# A minibinder against NosL, replacement by replacement

The target was the accessory protein NosL from Mycobacteriaceae, and the binder was a helical miniprotein of 89 residues.

Target sequence: MSIVNVPPFPPGTRSDRRGDPMACFGTRWVRPSTALVTVGGELDAANARQFAEYAMGHISRSKELILDLQSVQFFAVSCVPALHNLNMRCAREGVGWALVPSPAVLRVLRICDPDEQLPTAPTIKTALSWLRNGFSSSGSYRSIATNAIFAV

Starting binder sequence: PETVREIWDKGVKKLKLEDKLTPQIKKNVERMLNGLEDFLKSKLGKKLAKSLKKHYGADDLSDSKMAIVLVLIYEIGVPFEEAIKVIRQ

Structure prediction before any mutation:
Amino acid sequence: MSIVNVPPFPPGTRSDRRGDPMACFGTRWVRPSTALVTVGGELDAANARQFAEYAMGHISRSKELILDLQSVQFFAVSCVPALHNLNMRCAREGVGWALVPSPAVLRVLRICDPDEQLPTAPTIKTALSWLRNGFSSSGSYRSIATNAIFAV
Amino acid sequence: PETVREIWDKGVKKLKLEDKLTPQIKKNVERMLNGLEDFLKSKLGKKLAKSLKKHYGADDLSDSKMAIVLVLIYEIGVPFEEAIKVIRQ
């Protein structure tokens, strides 16, 4: 690839001097229409709107989106609606997507997404494989991983 | 009606969790409870709480009680059955 890229969306604002949002946001375009959106740090009610707006801001330019939450160390219930809104928007606009949780996110989703409505992948590699193979962002993921988690 | 903080305080006492509340856990719980009442009044919050109560067989709980059951489970690690039993009381 000799012509490297169109610049990605700017990373999210990080600054202790600007009322530290306690999370950082970044985007890398792994293909021209495949966004890897990475979030690190802590997500709660104070930044839930910023999180939702950042993640959804990539939908109109994407055919595929991976939400990498592996570096999220704290995830409040108030941020769960952002994931469901992203899921609904992606379904409506024909965007294939998956999220990759940290342990903090996974614990919340085991409880708050028990029907596995969200397309949760264990790794970025698995998420890319699912999107490349045309797996649906709904339904088809829930019978494999999460039933084993809730068996007890 | 009981606030989310009142429900939390009662659950901590009934479950005798004082020695598990490290400063970090207390901070995390405060961040969870902050804004939780307003979230539960929202359309999405009510829809989520209703869906979760149906899934867990807890339709008898208020939305605030269901939310506190969830906080007990994932911030503290209380087993599901123990958390719901205590909060139901």

The site drew on three stretches of the target. One was an acidic loop holding E42, D44 and A45. Another ran from loop residues F74, F75 and A76 into helical V77, S78, V80, P81 and N85. The third comprised helical R107, V108, R110, I111 and C112, followed by P114 and D115 in a loop.

Every structure and change in binding described here was computed, and none was measured. Each round was compared with the parent sequence, meaning the best design up to that point.

## Binder helices 2 to 4 and the middle of the site

In round 1, introducing Y to F at position 56 of the binder lowered its predicted affinity. Neither design could be placed reliably on the target, so no contacts explained the result. The replacement removed only a hydroxyl from this helix 4 residue, which hinted that the group was useful. Y56 stayed.

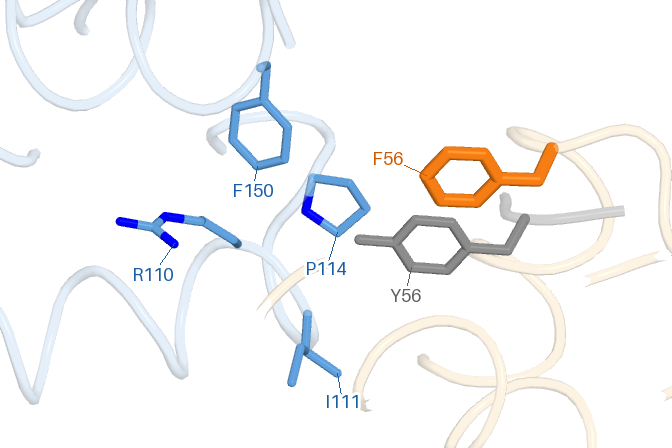
Y to F at position 56 with target R110, I111, P114 and F150; in close-ups the old side chain is gray, the new one orange and the target's residues blue. Here and below, any dashes link polar atoms that lie close in one sampled model; only those that persist from model to model count as bonds in the text.

In round 2, due to M to Q at position 32, the modelled interaction was greatly reinforced. With methionine at this helix 2 position, the binder had no dependable placement. Glutamine lay against target F74 and A76 and hydrogen-bonded to the backbone of target F75 and V77. The two side chains are similar in length, but an amide can pair with exposed main-chain groups, which probably anchored the binder. This variant became the parent sequence.

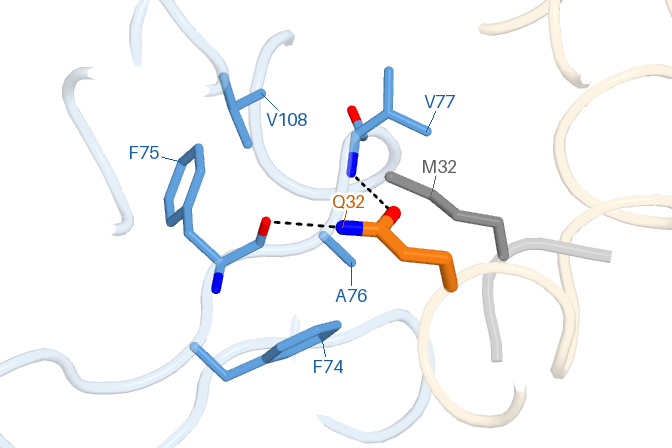
M to Q at position 32, with target F74, F75, A76, V77 and V108.

Bearing F to E at position 39, the round 3 binder was predicted to bind with about the same strength. In helix 3, phenylalanine had rested on target S78 and P81, whereas glutamate reached only P81. Meanwhile binder L44 picked up target N85 and M88, and binder L48 picked up target H84, perhaps offsetting the missing ring. The replacement was not kept.

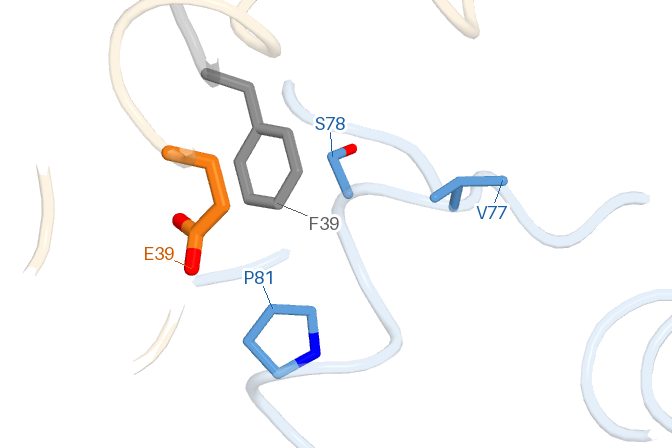
F to E at position 39, with target V77, S78 and P81.

In round 4, introducing R to V at position 31 and K to W at position 47 sharply lowered predicted affinity. Binder R31, in helix 2, had packed against target E42 and F74 and formed a salt bridge with E42. Binder K47, in helix 4, had made no lasting contact. The variant could no longer be positioned with confidence. Loss of the charge pair was a plausible cause, although the bulky tryptophan could not be ruled out. Both replacements were dropped.

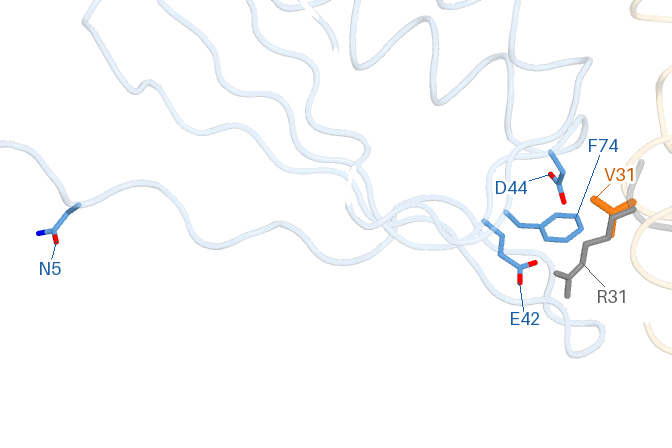
R to V at position 31, with target N5, E42, D44 and F74.

## Binder helix 5 and the target helix around I111

In round 5, due to Y to V at position 74, the computed interaction was strengthened. Tyrosine had spread across target R107, V108, I111 and C112. Valine packed against just V108 and I111, and its backbone kept the hydrogen bond to R107. Binder L70 traded target I111 for V77 and C112, and binder K47 met target F150. A compact hydrophobic side chain may have let helix 5 settle better against the target. V74 was carried forward.

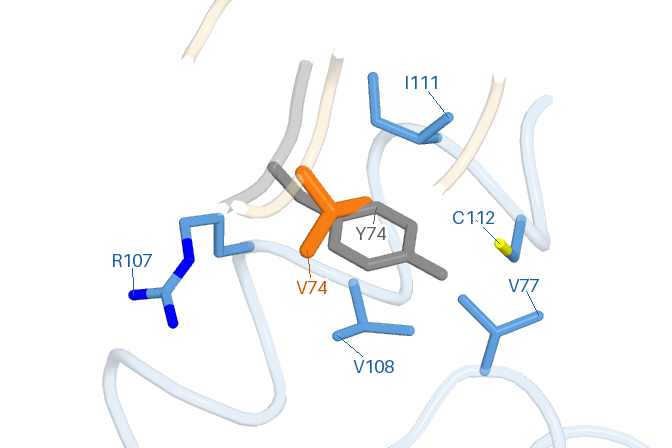
Y to V at position 74, with target V77, R107, V108, I111 and C112.

With I to A at position 73, the round 6 binder was expected to hold the target about as well as before. Both side chains touched target I111, and in the variant binder F80 also reached that residue. The bulk of isoleucine therefore seemed dispensable, possibly because the phenylalanine compensated. The parent sequence retained I73.

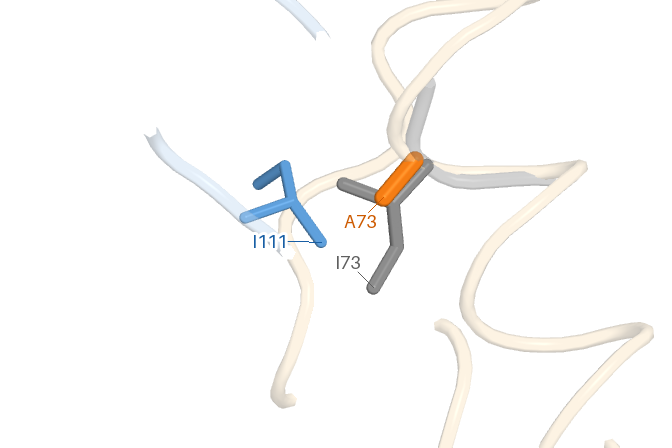
I to A at position 73, with target I111.

In round 7, introducing V to P at position 74 reduced predicted affinity. Proline leaned on target R107 but gave up both the backbone hydrogen bond to it and valine's packing against target V108 and I111. Binder L70 regained target I111, while binder K47 and S51 lost target F150 and I149, respectively. Small size alone was evidently not enough, and proline's constrained backbone probably distorted this part of the helix. V74 remained.

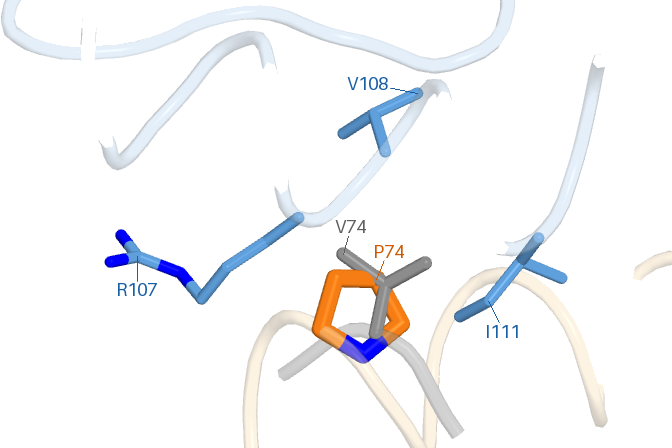
V to P at position 74, with target R107, V108 and I111.

## The target loops and the surface around P81

In round 8, due to Q to F at position 32 and L to Y at position 52, the modelled interaction was severely undermined. Phenylalanine only grazed target V77, losing glutamine's backbone hydrogen bonds and its packing on target F74 and A76. In helix 4, leucine had covered target C112 and P114, but tyrosine kept only P114. The binder shifted, and its R31 and F39 no longer packed against target E42 and S78, respectively. The result fitted a need for polarity at position 32, but the two effects could not be separated. Neither replacement was kept.

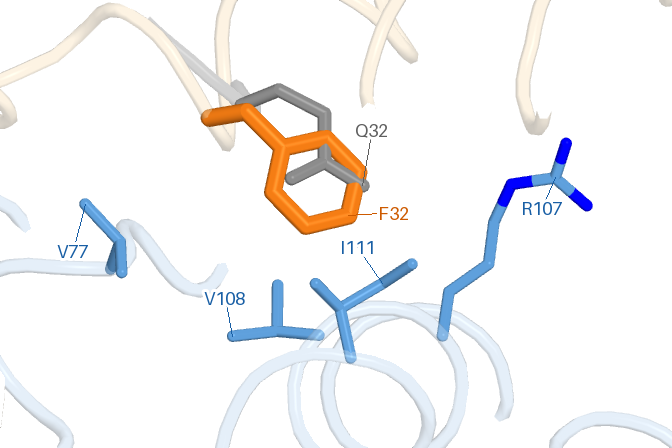
Q to F at position 32, with the old binder laid onto the new pose and target V77, R107, V108 and I111 drawn.

Bearing G to R at position 35 and S to L at position 51, the round 9 binder had essentially unchanged predicted affinity. The loop glycine had only brushed target A45, while arginine lay against A45 and A46 without forming a salt bridge. Leucine, in helix 4, touched target I149 as serine had. Extra bulk at these margins appeared to add little, and the parent sequence stood.

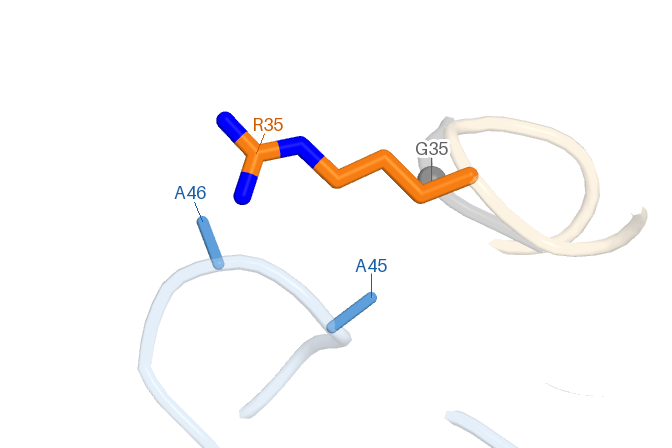
G to R at position 35, with target A45 and A46.

In round 10, introducing L to D at position 44 and F to V at position 80 raised predicted affinity. In helix 4, aspartate preserved leucine's packing on target P81 and added a hydrogen bond to target N85. Binder position 80, in helix 6, had no consistent target contact with either side chain. A short carboxylate suits a neighbouring asparagine amide, so the new bond offered one explanation, but an effect of valine within the binder was also possible. Both replacements entered the parent sequence.

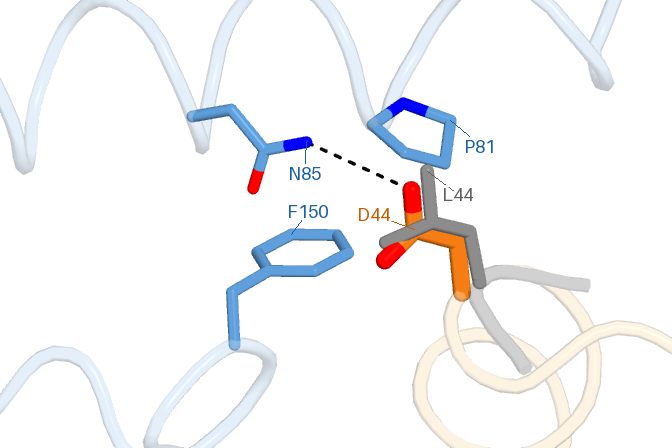
L to D at position 44, with target P81, N85 and F150.

In round 11, K to M at position 47 left the computed interaction undisturbed. By this stage the lysine had no persistent contact with the target, and methionine made none either. Exchanging a charge for a hydrophobic group presumably mattered little without a partner, and K47 stayed.

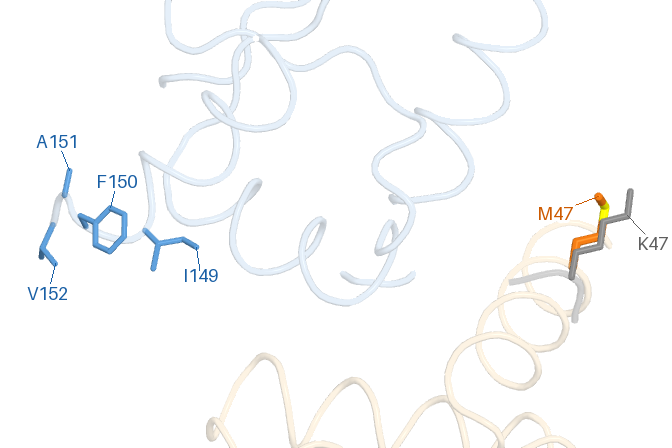
K to M at position 47, with target I149, F150, A151 and V152.

Carrying Q to E at position 32, the round 12 binder was predicted to bind about as strongly as the parent sequence. Glutamate kept the packing on target F74 and A76 and the hydrogen bond to the V77 backbone. It also packed against V77 but lost the bond to F75, as expected of a group that accepts hydrogen bonds without donating them. Elsewhere, binder E75 gained target F74, and binder R31 stopped packing on target D44. An acceptor of this length seemed to be the feature that mattered. Q32 was retained.

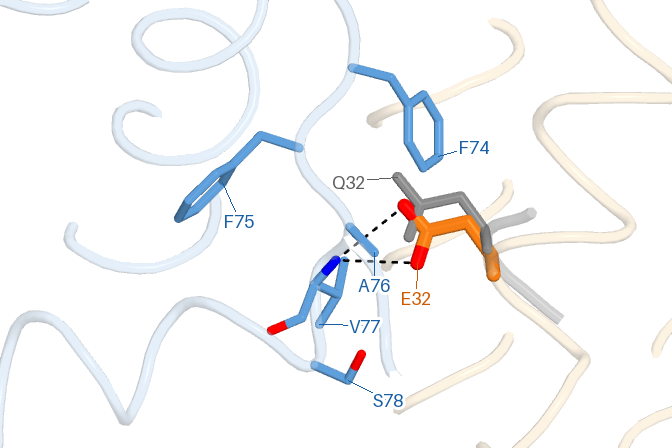
Q to E at position 32, with target F74, F75, A76, V77 and S78.

## Along binder helix 4

In round 13, introducing N to H at position 34 and L to R at position 48 lowered modelled affinity. Loop position 34 skimmed target A45 before and after. Binder L48 had sat on target V80 and P81, whereas arginine left V80, packed against P81 and H84, and hydrogen-bonded to H84. Binder R31 gained target P21, but binder D44 and L70 lost their packing on target P81 and V77, respectively. A long, charged side chain probably suited this nonpolar patch poorly, though the histidine's share was unknown. Both were discarded.

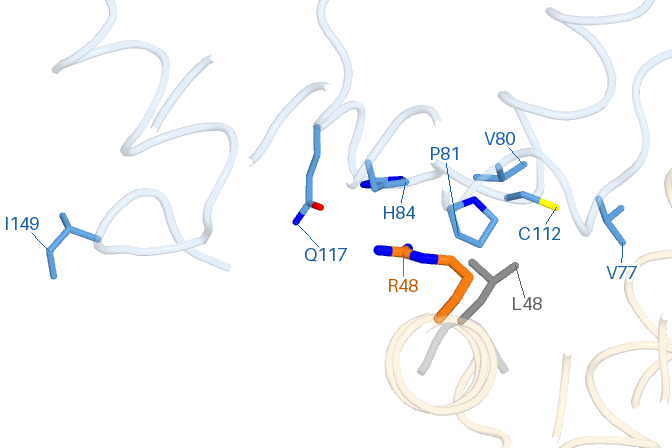
L to R at position 48, with target residues including V77, V80, P81 and H84.

In round 14, after S to N at position 51, the predicted interaction was much the same. Serine had no regular target contact in this parent sequence, and asparagine found none. One small polar residue apparently served as well as another here, so S51 remained.

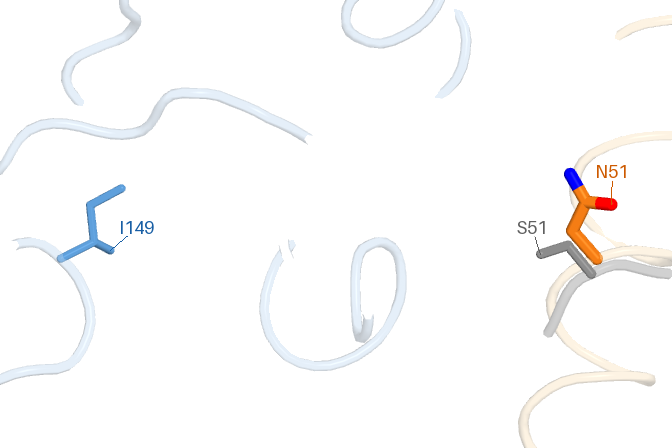
S to N at position 51, with target I149.

Bearing L to M at position 52, the round 15 binder bound with about the same computed strength. Methionine covered target C112 and P114 just as leucine had, although binder L70 lost target V77. A flexible hydrophobic side chain of similar size seemed an adequate substitute. The parent sequence kept L52.

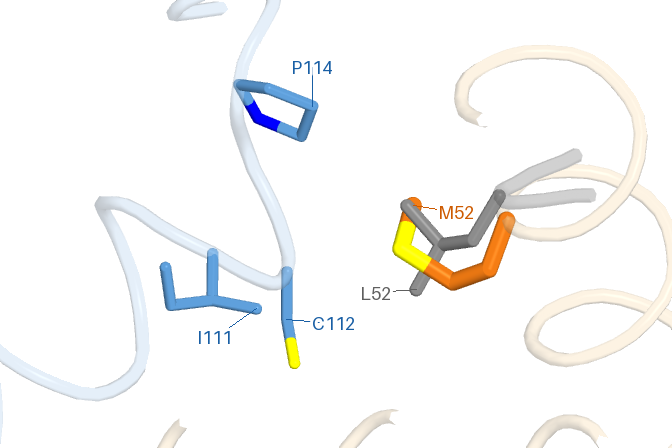
L to M at position 52, with target I111, C112 and P114.

In round 16, introducing K to N at position 47 maintained predicted affinity. Neither lysine nor asparagine engaged the target steadily. Together with the methionine variant, this suggested that the interface did not depend on a positive charge here. The replacement was not adopted.

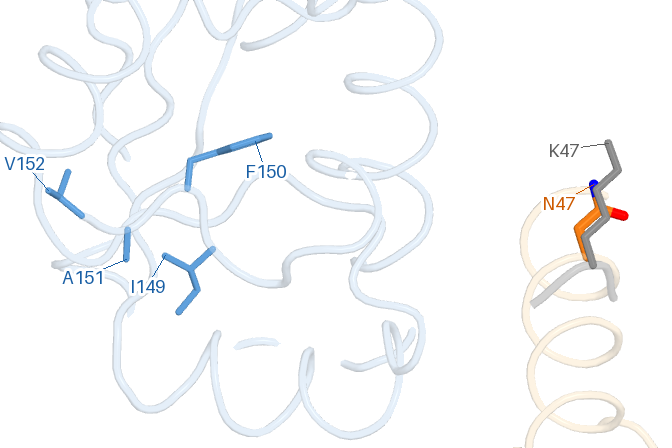
K to N at position 47, with target I149, F150, A151 and V152.

In round 17, due to D to L at position 44 and Y to K at position 56, the modelled interaction was weakened. Leucine touched target V80, P81 and H84 but could not make aspartate's hydrogen bond to N85. Tyrosine had rested on target P114 and hydrogen-bonded to the I111 backbone, while lysine held no stable contact. The binder moved: its L36 and F39 gained target V77, its L48 exchanged target V80 for C112, and its L52 lost target C112 and P114. Either replacement could have been responsible, although round 1 independently pointed to a role for the tyrosine hydroxyl. Neither was carried forward.

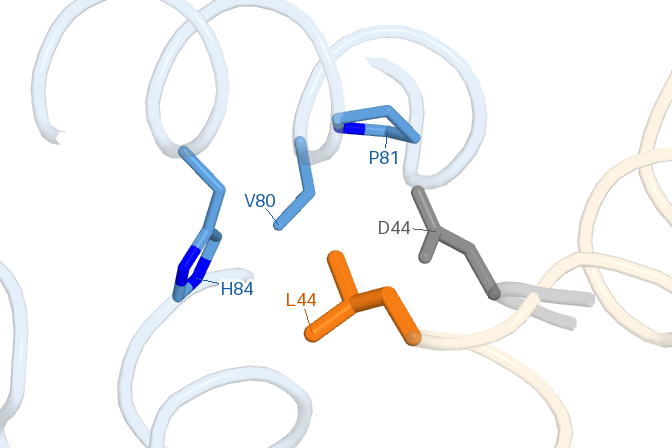
D to L at position 44, with the old binder laid onto the new pose and target V80, P81 and H84 drawn.

With H to E at position 55, the round 18 binder was expected to bind with little change in strength. Glutamate kept histidine's packing on target P114 but brought a negative charge close to target D115, and binder R31 lost its packing on target D44. Any repulsion seemed small, perhaps because water screened it. H55 stayed.

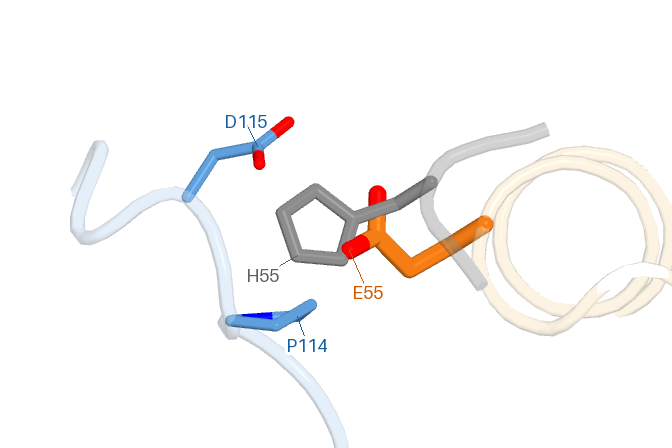
H to E at position 55, with target P114 and D115.

## The whole interface

The best design was the parent sequence established in round 10, and it was predicted to bind far better than the start. It carried M to Q at position 32, L to D at position 44, Y to V at position 74 and F to V at position 80.

Final binder sequence: PETVREIWDKGVKKLKLEDKLTPQIKKNVERQLNGLEDFLKSKDGKKLAKSLKKHYGADDLSDSKMAIVLVLIVEIGVPVEEAIKVIRQ

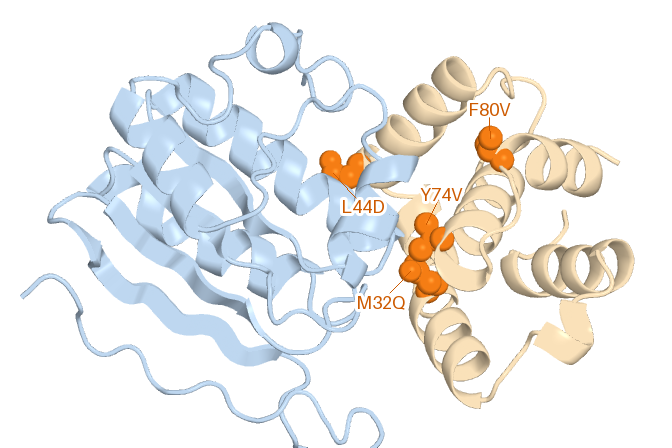
The final complex, with the target pale blue, the binder pale orange and the side chains that differ from the start as orange spheres.

The predictions favored a binder that hydrogen-bonded to the target's exposed backbone. At binder position 32, that meant glutamine or glutamate reaching the target's F74 to V77 stretch. At position 56, it meant tyrosine, with its hydroxyl on the target I111 backbone. The best design also paired binder R31 with target E42 and D44, and binder D44 with target N85, though these two binder positions were only varied alongside others.

Around those polar contacts, the predictions favored hydrophobic side chains of moderate size: binder V74 on target V108 and I111, leucine or methionine at binder position 52 on target C112 and P114, and probably binder L48 on target V80 and P81. Binder L70 on target V77 and C112, and binder N28 on target F74, added packing but were never varied. Binder positions 35, 39, 47, 51, 55 and 73 each accepted at least one alternative without predicted gain.

The clearest residues to avoid in the binder were methionine at 32, phenylalanine at 56, and tyrosine or proline at 74. On the less certain evidence of paired replacements, the predictions also disfavored removing the positive charge at 31, placing aromatic rings at 32 and 52, and putting long, positively charged side chains at 48 or 56.